An aspartate sits on a loop of methylmalonyl-CoA mutase, beside helices where small alanines lie among glutamates. This enzyme is our target, and the binder is a nanobody. The structures here are computed rather than measured, so read every effect on binding as a prediction.

Target sequence: MSEDSTRNVRCLVAKVGLDGHDRGAHVITRAFRDAGFEVIYSGLHKAPDEIVQAAVQEDVDVLGISILSGAHNTLVPKIIEGLAEYDAAEDTLVIVGGIIPDEDRADLEAAGVDAIFGPGTPMADTISFIESNAPHRD

Starting nanobody: QVQLVESGGGLVQPGGSLRLSCAASGFTFSKYIMNWYRQVPGQGLEWVTSIRPGGRTNYADSVKGRFTVSRDNPKSTVSLQMNSLKPEDTGVYYCMAYYYRDPDEKHWGQGTQVTVSS

A model of the two together, with the target as the first chain:
Amino acid sequence: MSEDSTRNVRCLVAKVGLDGHDRGAHVITRAFRDAGFEVIYSGLHKAPDEIVQAAVQEDVDVLGISILSGAHNTLVPKIIEGLAEYDAAEDTLVIVGGIIPDEDRADLEAAGVDAIFGPGTPMADTISFIESNAPHRD
Amino acid sequence: QVQLVESGGGLVQPGGSLRLSCAASGFTFSKYIMNWYRQVPGQGLEWVTSIRPGGRTNYADSVKGRFTVSRDNPKSTVSLQMNSLKPEDTGVYYCMAYYYRDPDEKHWGQGTQVTVSS
């Protein structure tokens, strides 16, 4: 809402893989916009390289990956690899939302995911994490 | 040949501090995400912290605020400053190097023992 010379977090909300359900992503997008973030929604059925291209082209501060399909062990690392190829991985906060088994959380975190939020996480907690950890814009 | 060597483990009282170091050779250290894991008695291998090539860090909830990871790319070392140690932190600590272009090629150290006696 304010001019871009102040804190202005740009988020890409991405739905990855074969997941045809976008209800949660639209709820997240609205909540983030209400919190004052600039939000881009990727749409459904996007491949990792498409998500990476969007994040780089839009110069986002935050990439929110929404996964319900269980393909997180394959798709999330590919996205992080792509960000790193464009030298964007250090400037992009990567969060994953969805049902992620406890045994898989460590592997995602070791691969560079900054936070993982389960379906029961209050939206305010996710927003607070972004506010505290997103890169600053000047 | 790829090599990761941890050091700095030992015996410490609860509330004490230790600094672990991991020396790397045989690969381009500055391109790798460096990780610390620990094997706690009676539990599986637990991820502790990550540090990306550019210095961005992430921590397990159980150590957040007490542990600080850092890296020195010119010296090919990663360090773990562990403060306010608890008996639950007892275990063998391993460094692991991860490169996103070859996610199947994880390089592991041999581990260093940390014992926090109550």

Numbering runs sequentially along each chain, without an antibody scheme. Each step mutates the parent, the best nanobody so far. The starting design has no reliable modelled position on the target, so we cannot say what its residues touch.

## Step 1: Positions 55 and 56

What happens when Gly55Tyr + Arg56Gln adds a ring to CDR2, the second binding loop, and removes a positive charge?

Result: Predicted affinity is lower. No clear binding position emerges, and the parent stays.

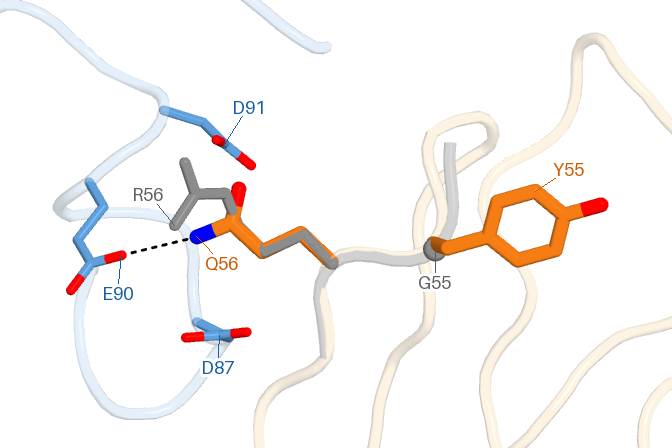
Gly55Tyr + Arg56Gln near target Asp87, Glu90 and Asp91, with the parent overlaid on the new pose, old side chains gray, new ones orange and target residues blue. The close-ups each come from a single predicted structure, whose polar contacts are dashed; the discussion ignores those that don't recur across predictions.

## Step 2: Positions 53 and 98

Pro53Ala + Tyr98Arg removes a rigid proline from CDR2 and trades a CDR3 ring for a positive charge. Which way does the prediction move?

Result: The pair lowers predicted affinity and is dropped, with no trustworthy contacts to explain why.

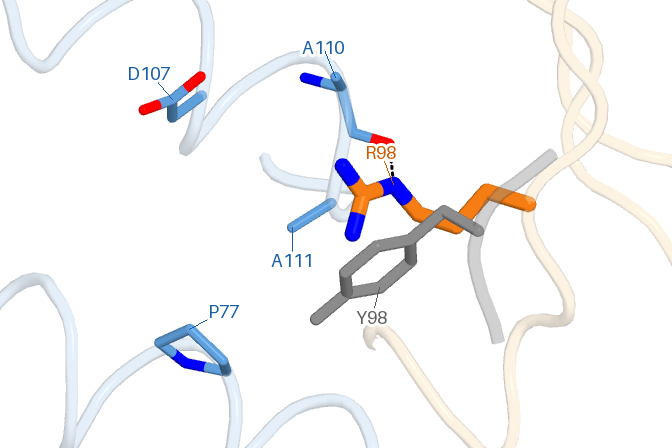
Tyr98Arg with target Pro77, Asp107, Ala110 and Ala111.

## Step 3: Positions 98 and 106

What about Tyr98Trp + Lys106Arg, which enlarges two CDR3 side chains while keeping one aromatic and the other positive?

Result: Predicted affinity is lower, placement remains uncertain, and neither mutation is kept.

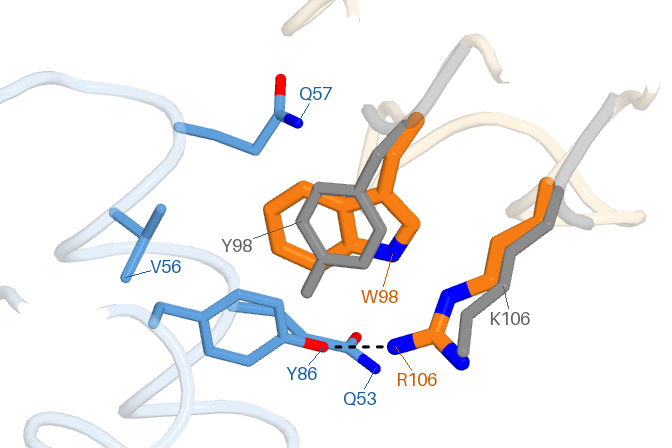
Tyr98Trp + Lys106Arg, parent overlaid, with target Gln53, Val56, Gln57 and Tyr86.

## Step 4: Positions 33 and 56

Ile33Tyr + Arg56Lys puts a ring in CDR1 and shortens a positive side chain in CDR2. What would you expect?

Result: This variant has lower predicted affinity and no settled interface, so we set it aside.

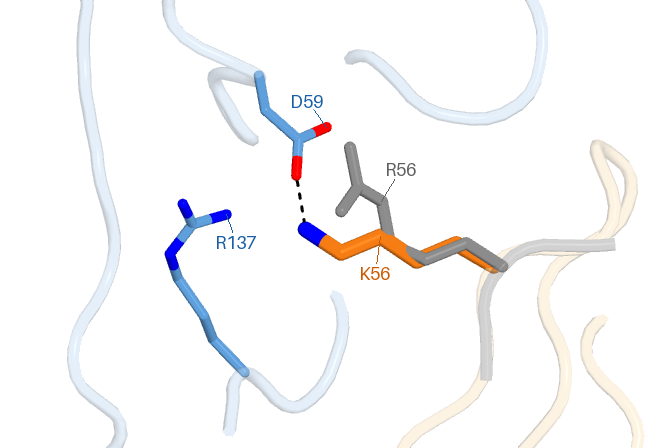
Arg56Lys, parent overlaid, with target Asp59 and Arg137.

## Step 5: Positions 35 and 100

How does the nanobody fare when Asn35Asp + Tyr100Phe adds an acid to CDR1 and strips a hydroxyl from CDR3?

Result: Predicted affinity comes out lower, with no dependable geometry. The parent remains.

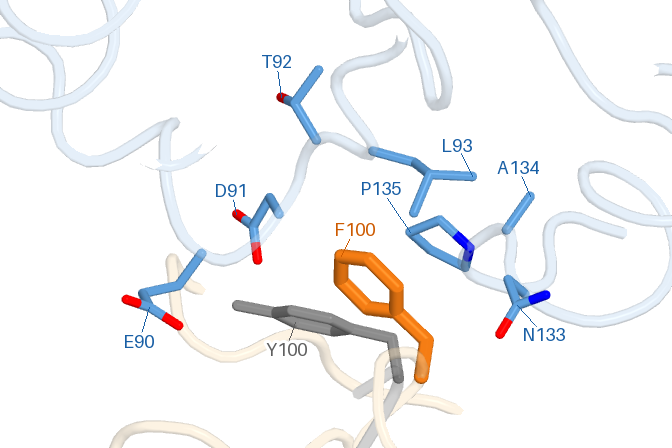
Tyr100Phe, parent overlaid, with target residues including Glu90, Leu93 and Pro135.

## Step 6: Positions 50 and 98

Ser50Lys + Tyr98Val gives CDR2 a long, positive side chain and CDR3 a small, branched one. Does that help or hurt?

Result: Predicted affinity is lower and the pair is discarded. Its contacts cannot be assigned.

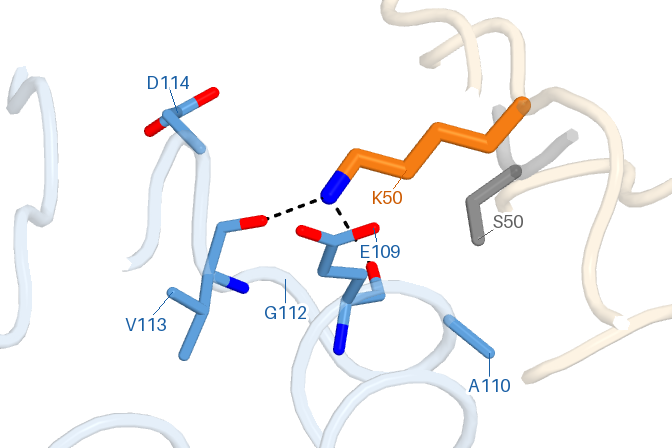
Ser50Lys with target residues including Glu109, Ala110 and Asp114.

## Step 7: Positions 33 and 52

What follows from Ile33Val + Arg52Gln, which trims one carbon from CDR1 and removes a charge from CDR2?

Result: The parent stands, since predicted affinity is lower. The binding position is still unresolved.

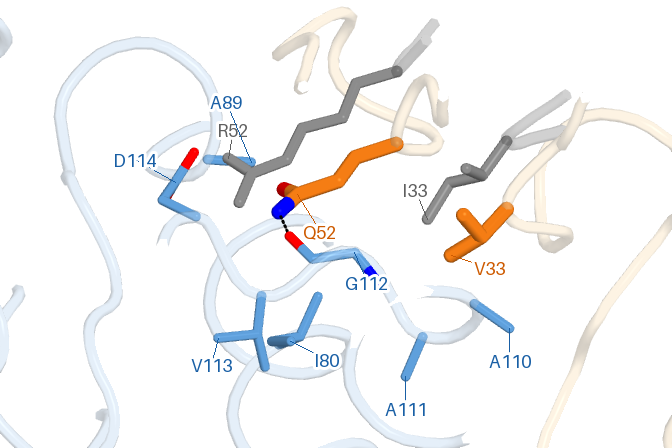
Ile33Val + Arg52Gln with target residues including Ile80, Ala111 and Asp114.

## Step 8: Positions 58 and 98

Asn58Glu + Tyr98Met places an acid in CDR2 and a flexible, nonpolar chain in CDR3. How does it compare?

Result: Lower predicted affinity rules the pair out, and the model offers no firm structural reason.

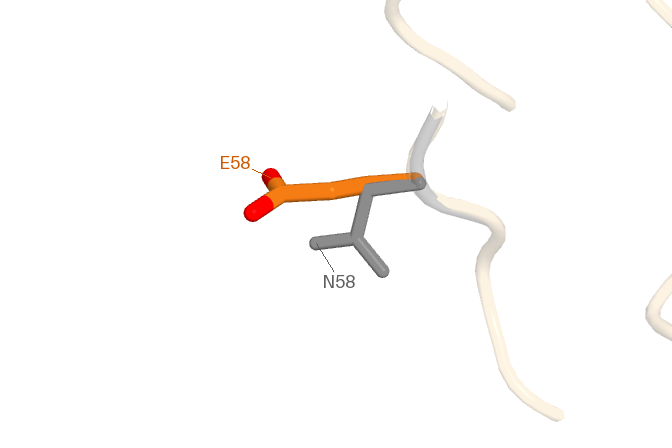
Asn58Glu, parent overlaid, with no target residue near enough to draw.

## Step 9: Positions 98 and 101

Suppose that methionine accompanies the removal of a CDR3 charge. What does Tyr98Met + Arg101Asn do?

Result: It lowers predicted affinity, yields no definite interface and is left behind.

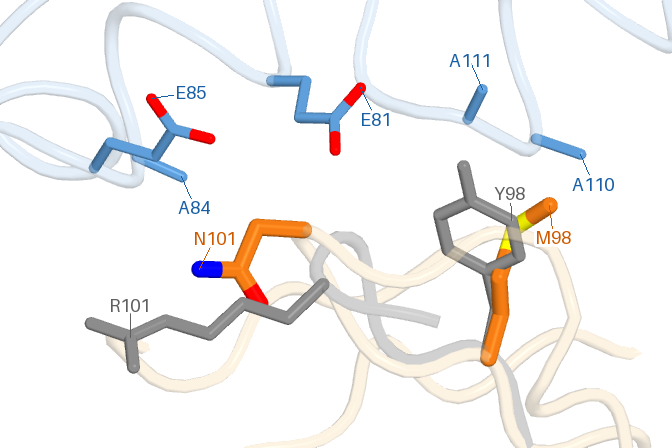
Tyr98Met + Arg101Asn, parent overlaid, with target residues including Glu81, Glu85 and Ala111.

## Step 10: Positions 35 and 52

Asn35Glu + Arg52Ile adds a negative charge to CDR1 and takes a positive one from CDR2. What is your guess?

Result: Predicted affinity is lower, with the nanobody's placement still in doubt. We keep the parent.

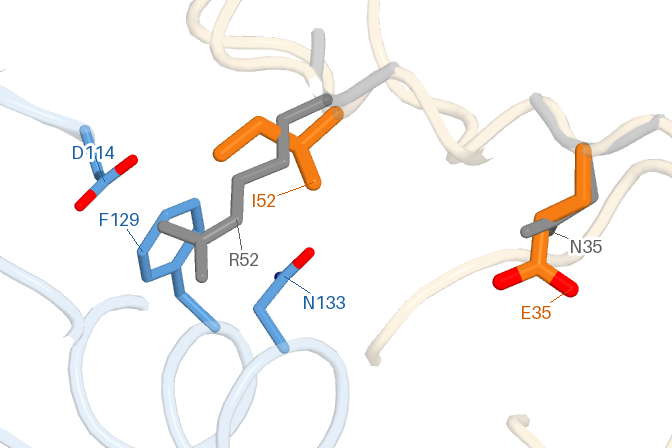
Asn35Glu + Arg52Ile, parent overlaid, with target Asp114, Phe129 and Asn133.

## Step 11: Positions 50 and 106

What if Ser50Val + Lys106Ile replaces polar side chains in CDR2 and CDR3 with branched hydrocarbons?

Result: The variant is dropped for lower predicted affinity. It has no reliable contacts to interpret.

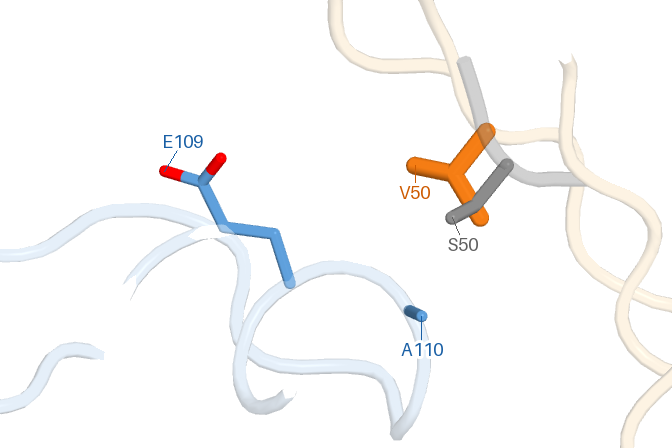
Ser50Val with target Glu109 and Ala110.

## Step 12: Positions 100 and 102

Tyr100Gly + Asp102Ala takes a ring and a negative charge out of CDR3. Where does that leave the nanobody?

Result: Predicted affinity is much higher, and this becomes the parent. The model now places the nanobody with confidence. Its Gly100 only grazes target Pro77, Lys78 and Glu81, while its Ala102 makes no consistent contact.

The gain may therefore come from what is removed. A bulky ring could obstruct the target helix, which would also fit the phenylalanine in step 5, and an aspartate could be repelled by this acidic surface. Because the mutations arrive together, we cannot credit either alone.

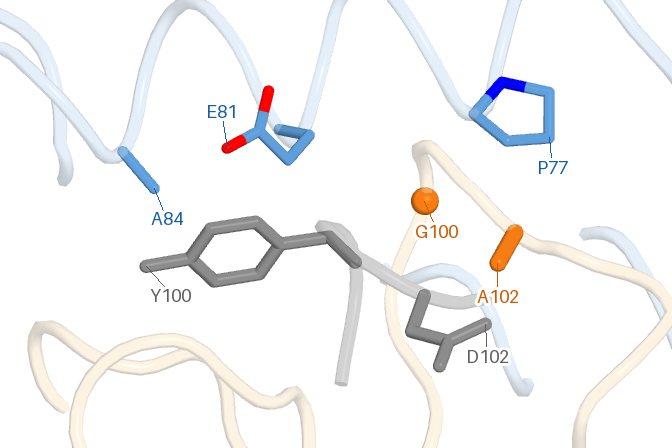
Tyr100Gly + Asp102Ala with target Pro77, Glu81 and Ala84.

## Step 13: Positions 52 and 104

Consider Arg52Lys + Asp104Tyr. In the parent's CDR2, Arg52 forms a salt bridge with target Asp114 and hydrogen bonds to the backbone of target Thr92 and Gly112. In CDR3, Asp104 has no regular partner. What do a shorter base and a neutral ring change?

Result: Predicted affinity is higher, and both mutations carry forward. Lys52 keeps the salt bridge and the Gly112 bond, and now rests against that glycine, but loses the Thr92 bond. Tyr104 lies against target Pro77 and Glu81 and hydrogen bonds to the latter.

Other contacts shift too. Binder Trp47 meets target Ala106, and the backbone of binder Gly54 bonds to target Glu90. Binder Arg56 trades its hydrogen bond and salt bridge with target Asp91 for a bond to the backbone of target Ala89. Binder Ser50 loses its bond to the backbone of target Glu109.

Replacing an idle acid with a ring that both packs and bonds plausibly suits this helix, though the lysine may share the credit.

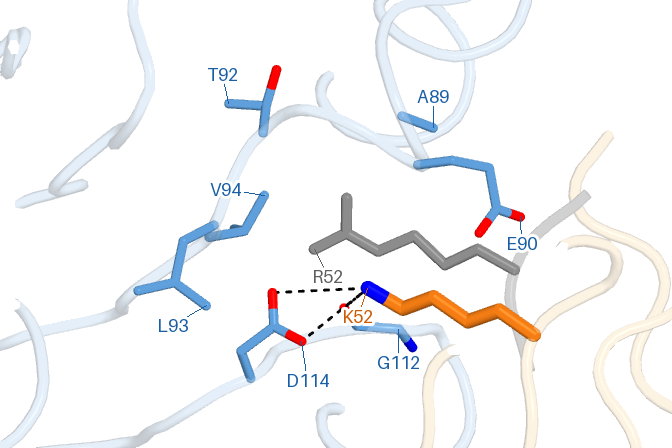
Arg52Lys with target residues including Glu90, Thr92, Gly112 and Asp114.

## Step 14: Positions 54 and 100

Gly54Ala + Gly100Val gives side chains to two glycines. In CDR2, Gly54 bonds through its backbone to target Glu90, and in CDR3, Gly100 just brushes target Glu81. How does the interface take the added bulk?

Result: With higher predicted affinity, the variant becomes the parent. Ala54 keeps the backbone bond and also nestles against Glu90, while Val100 reaches target Ile80. Binder Ser50 regains its bond to the backbone of target Glu109, and binder Arg101 gains a salt bridge with target Glu85.

Small nonpolar groups probably fill spare room and stiffen the loops, although their separate contributions are unknown. Valine may be compact enough to fit where an aromatic ring would crowd.

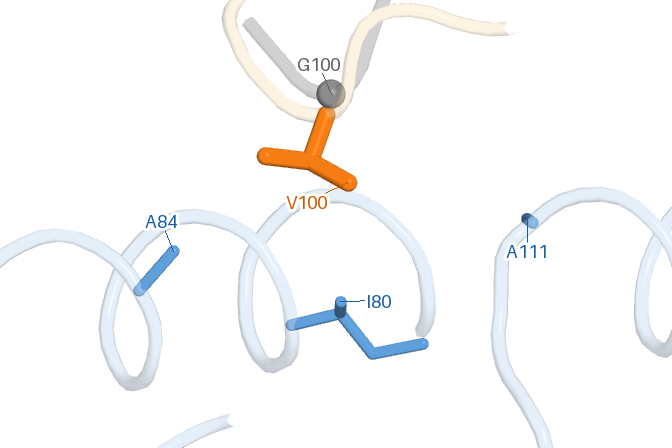
Gly100Val with target Ile80, Ala84 and Ala111.

## Step 15: Positions 35 and 100

Asn35Lys + Val100Arg brings two positive charges toward an acidic target. Binder Asn35 sits against target Ala110 and hydrogen bonds to its backbone, while binder Val100 touches target Ile80. What does the exchange bring?

Result: Predicted affinity is much lower, and the parent stays. The model can no longer place the nanobody reliably, so no new contacts can be assigned. Both positions face nonpolar side chains in the parent, which suggests that long, charged residues fit poorly here, whatever the target's overall charge. Either mutation could be responsible.

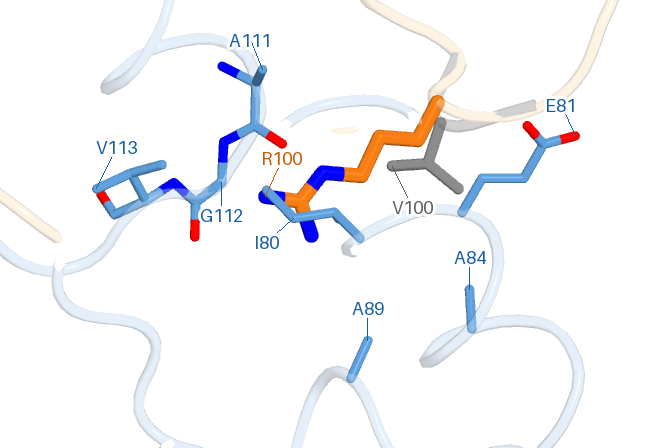
Val100Arg, laid onto the parent's pose, with target residues including Ile80, Glu81 and Ala111.

## Step 16: Positions 50 and 104

Ser50Asp + Tyr104Arg puts charges at two neutral positions. Binder Ser50 bonds to the backbone of target Glu109, and binder Tyr104 covers target Pro77 and Glu81, bonding to the glutamate. How do an acid and a base compare?

Result: The pair gives much lower predicted affinity and is discarded. The nanobody adopts a different pose, in which Asp50 forms a salt bridge with target Arg137 and Arg104 finds no lasting partner.

A charged aspartate cannot donate a hydrogen bond as serine's hydroxyl can, and arginine lacks tyrosine's ring, so either may undermine the parent's arrangement. A new salt bridge need not mean a better interface.

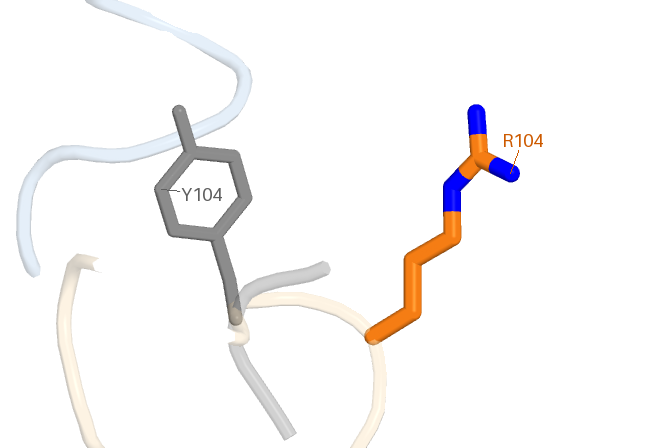
Tyr104Arg, parent overlaid on the new pose, with no target residue near enough to draw.

## Step 17: Positions 35 and 104

Asn35Leu + Tyr104Arg replaces the amide that bonds to target Ala110 with a similarly sized hydrocarbon, and the ring against target Pro77 and Glu81 with arginine. What does this pairing do?

Result: Predicted affinity is much lower, the binding position becomes uncertain, and we retain the parent. Leucine's side chain cannot make asparagine's hydrogen bond, which may matter. Tyr104Arg now appears in two large losses, making it a suspect, though it is never tested alone.

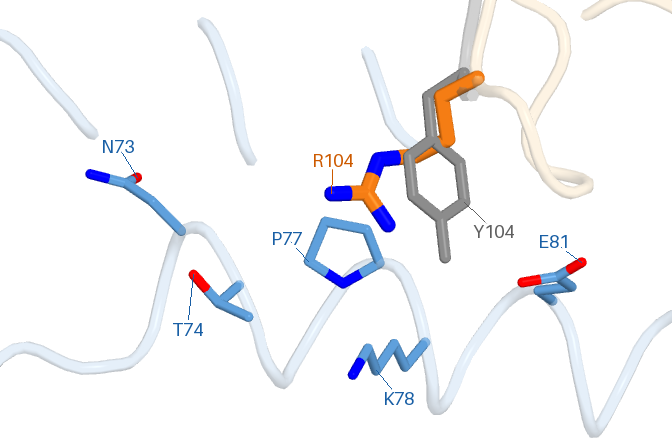
Tyr104Arg, laid onto the parent's pose, with target residues including Pro77, Lys78 and Glu81.

## What does this target want?

The best design comes from step 14. It differs from the start by Arg52Lys + Gly54Ala + Tyr100Val + Asp102Ala + Asp104Tyr, and has much higher predicted affinity and a confidently modelled interface.

Final nanobody: QVQLVESGGGLVQPGGSLRLSCAASGFTFSKYIMNWYRQVPGQGLEWVTSIKPAGRTNYADSVKGRFTVSRDNPKSTVSLQMNSLKPEDTGVYYCMAYYVRAPYEKHWGQGTQVTVSS

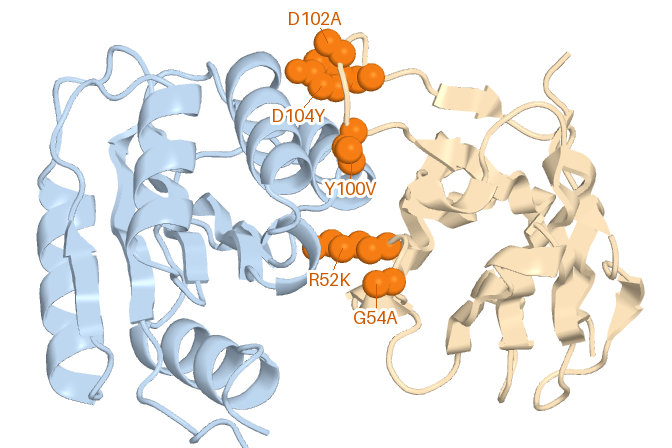
The final complex, with the target pale blue, the binder pale orange and side chains that differ from the start as orange spheres.

Along the target's loops, the predictions favor positive side chains and hydrogen bonds to exposed backbone. Binder Lys52 and Arg56 both pair with target Asp114, the aspartate we began with. Together with binder Asn58, they also bond to the loop backbone, while binder Ala54 fits against target Glu90.

On the helices, they favor close packing by uncharged residues. Binder Ile33 and Tyr98 cover target Ala111, and the binder's framework residues Tyr37 and Trp47 cover target Ala110. Binder Asn35 and Ser50 supply small, neutral hydrogen-bonding groups. A compact valine at binder position 100 suits target Ile80, and tyrosine at 104 suits target Pro77 and Glu81. Nearby, binder Arg101 and Lys106 pair with target Glu85 and Asp107, respectively.

The cautions are inferences from paired mutations: avoid charges at binder positions 35 and 50, leucine at 35, a ring or arginine at 100, an acid at 102, and either charge at 104. The predictions favor positive charge where it meets a particular acid, and snug, neutral side chains where the target is nonpolar.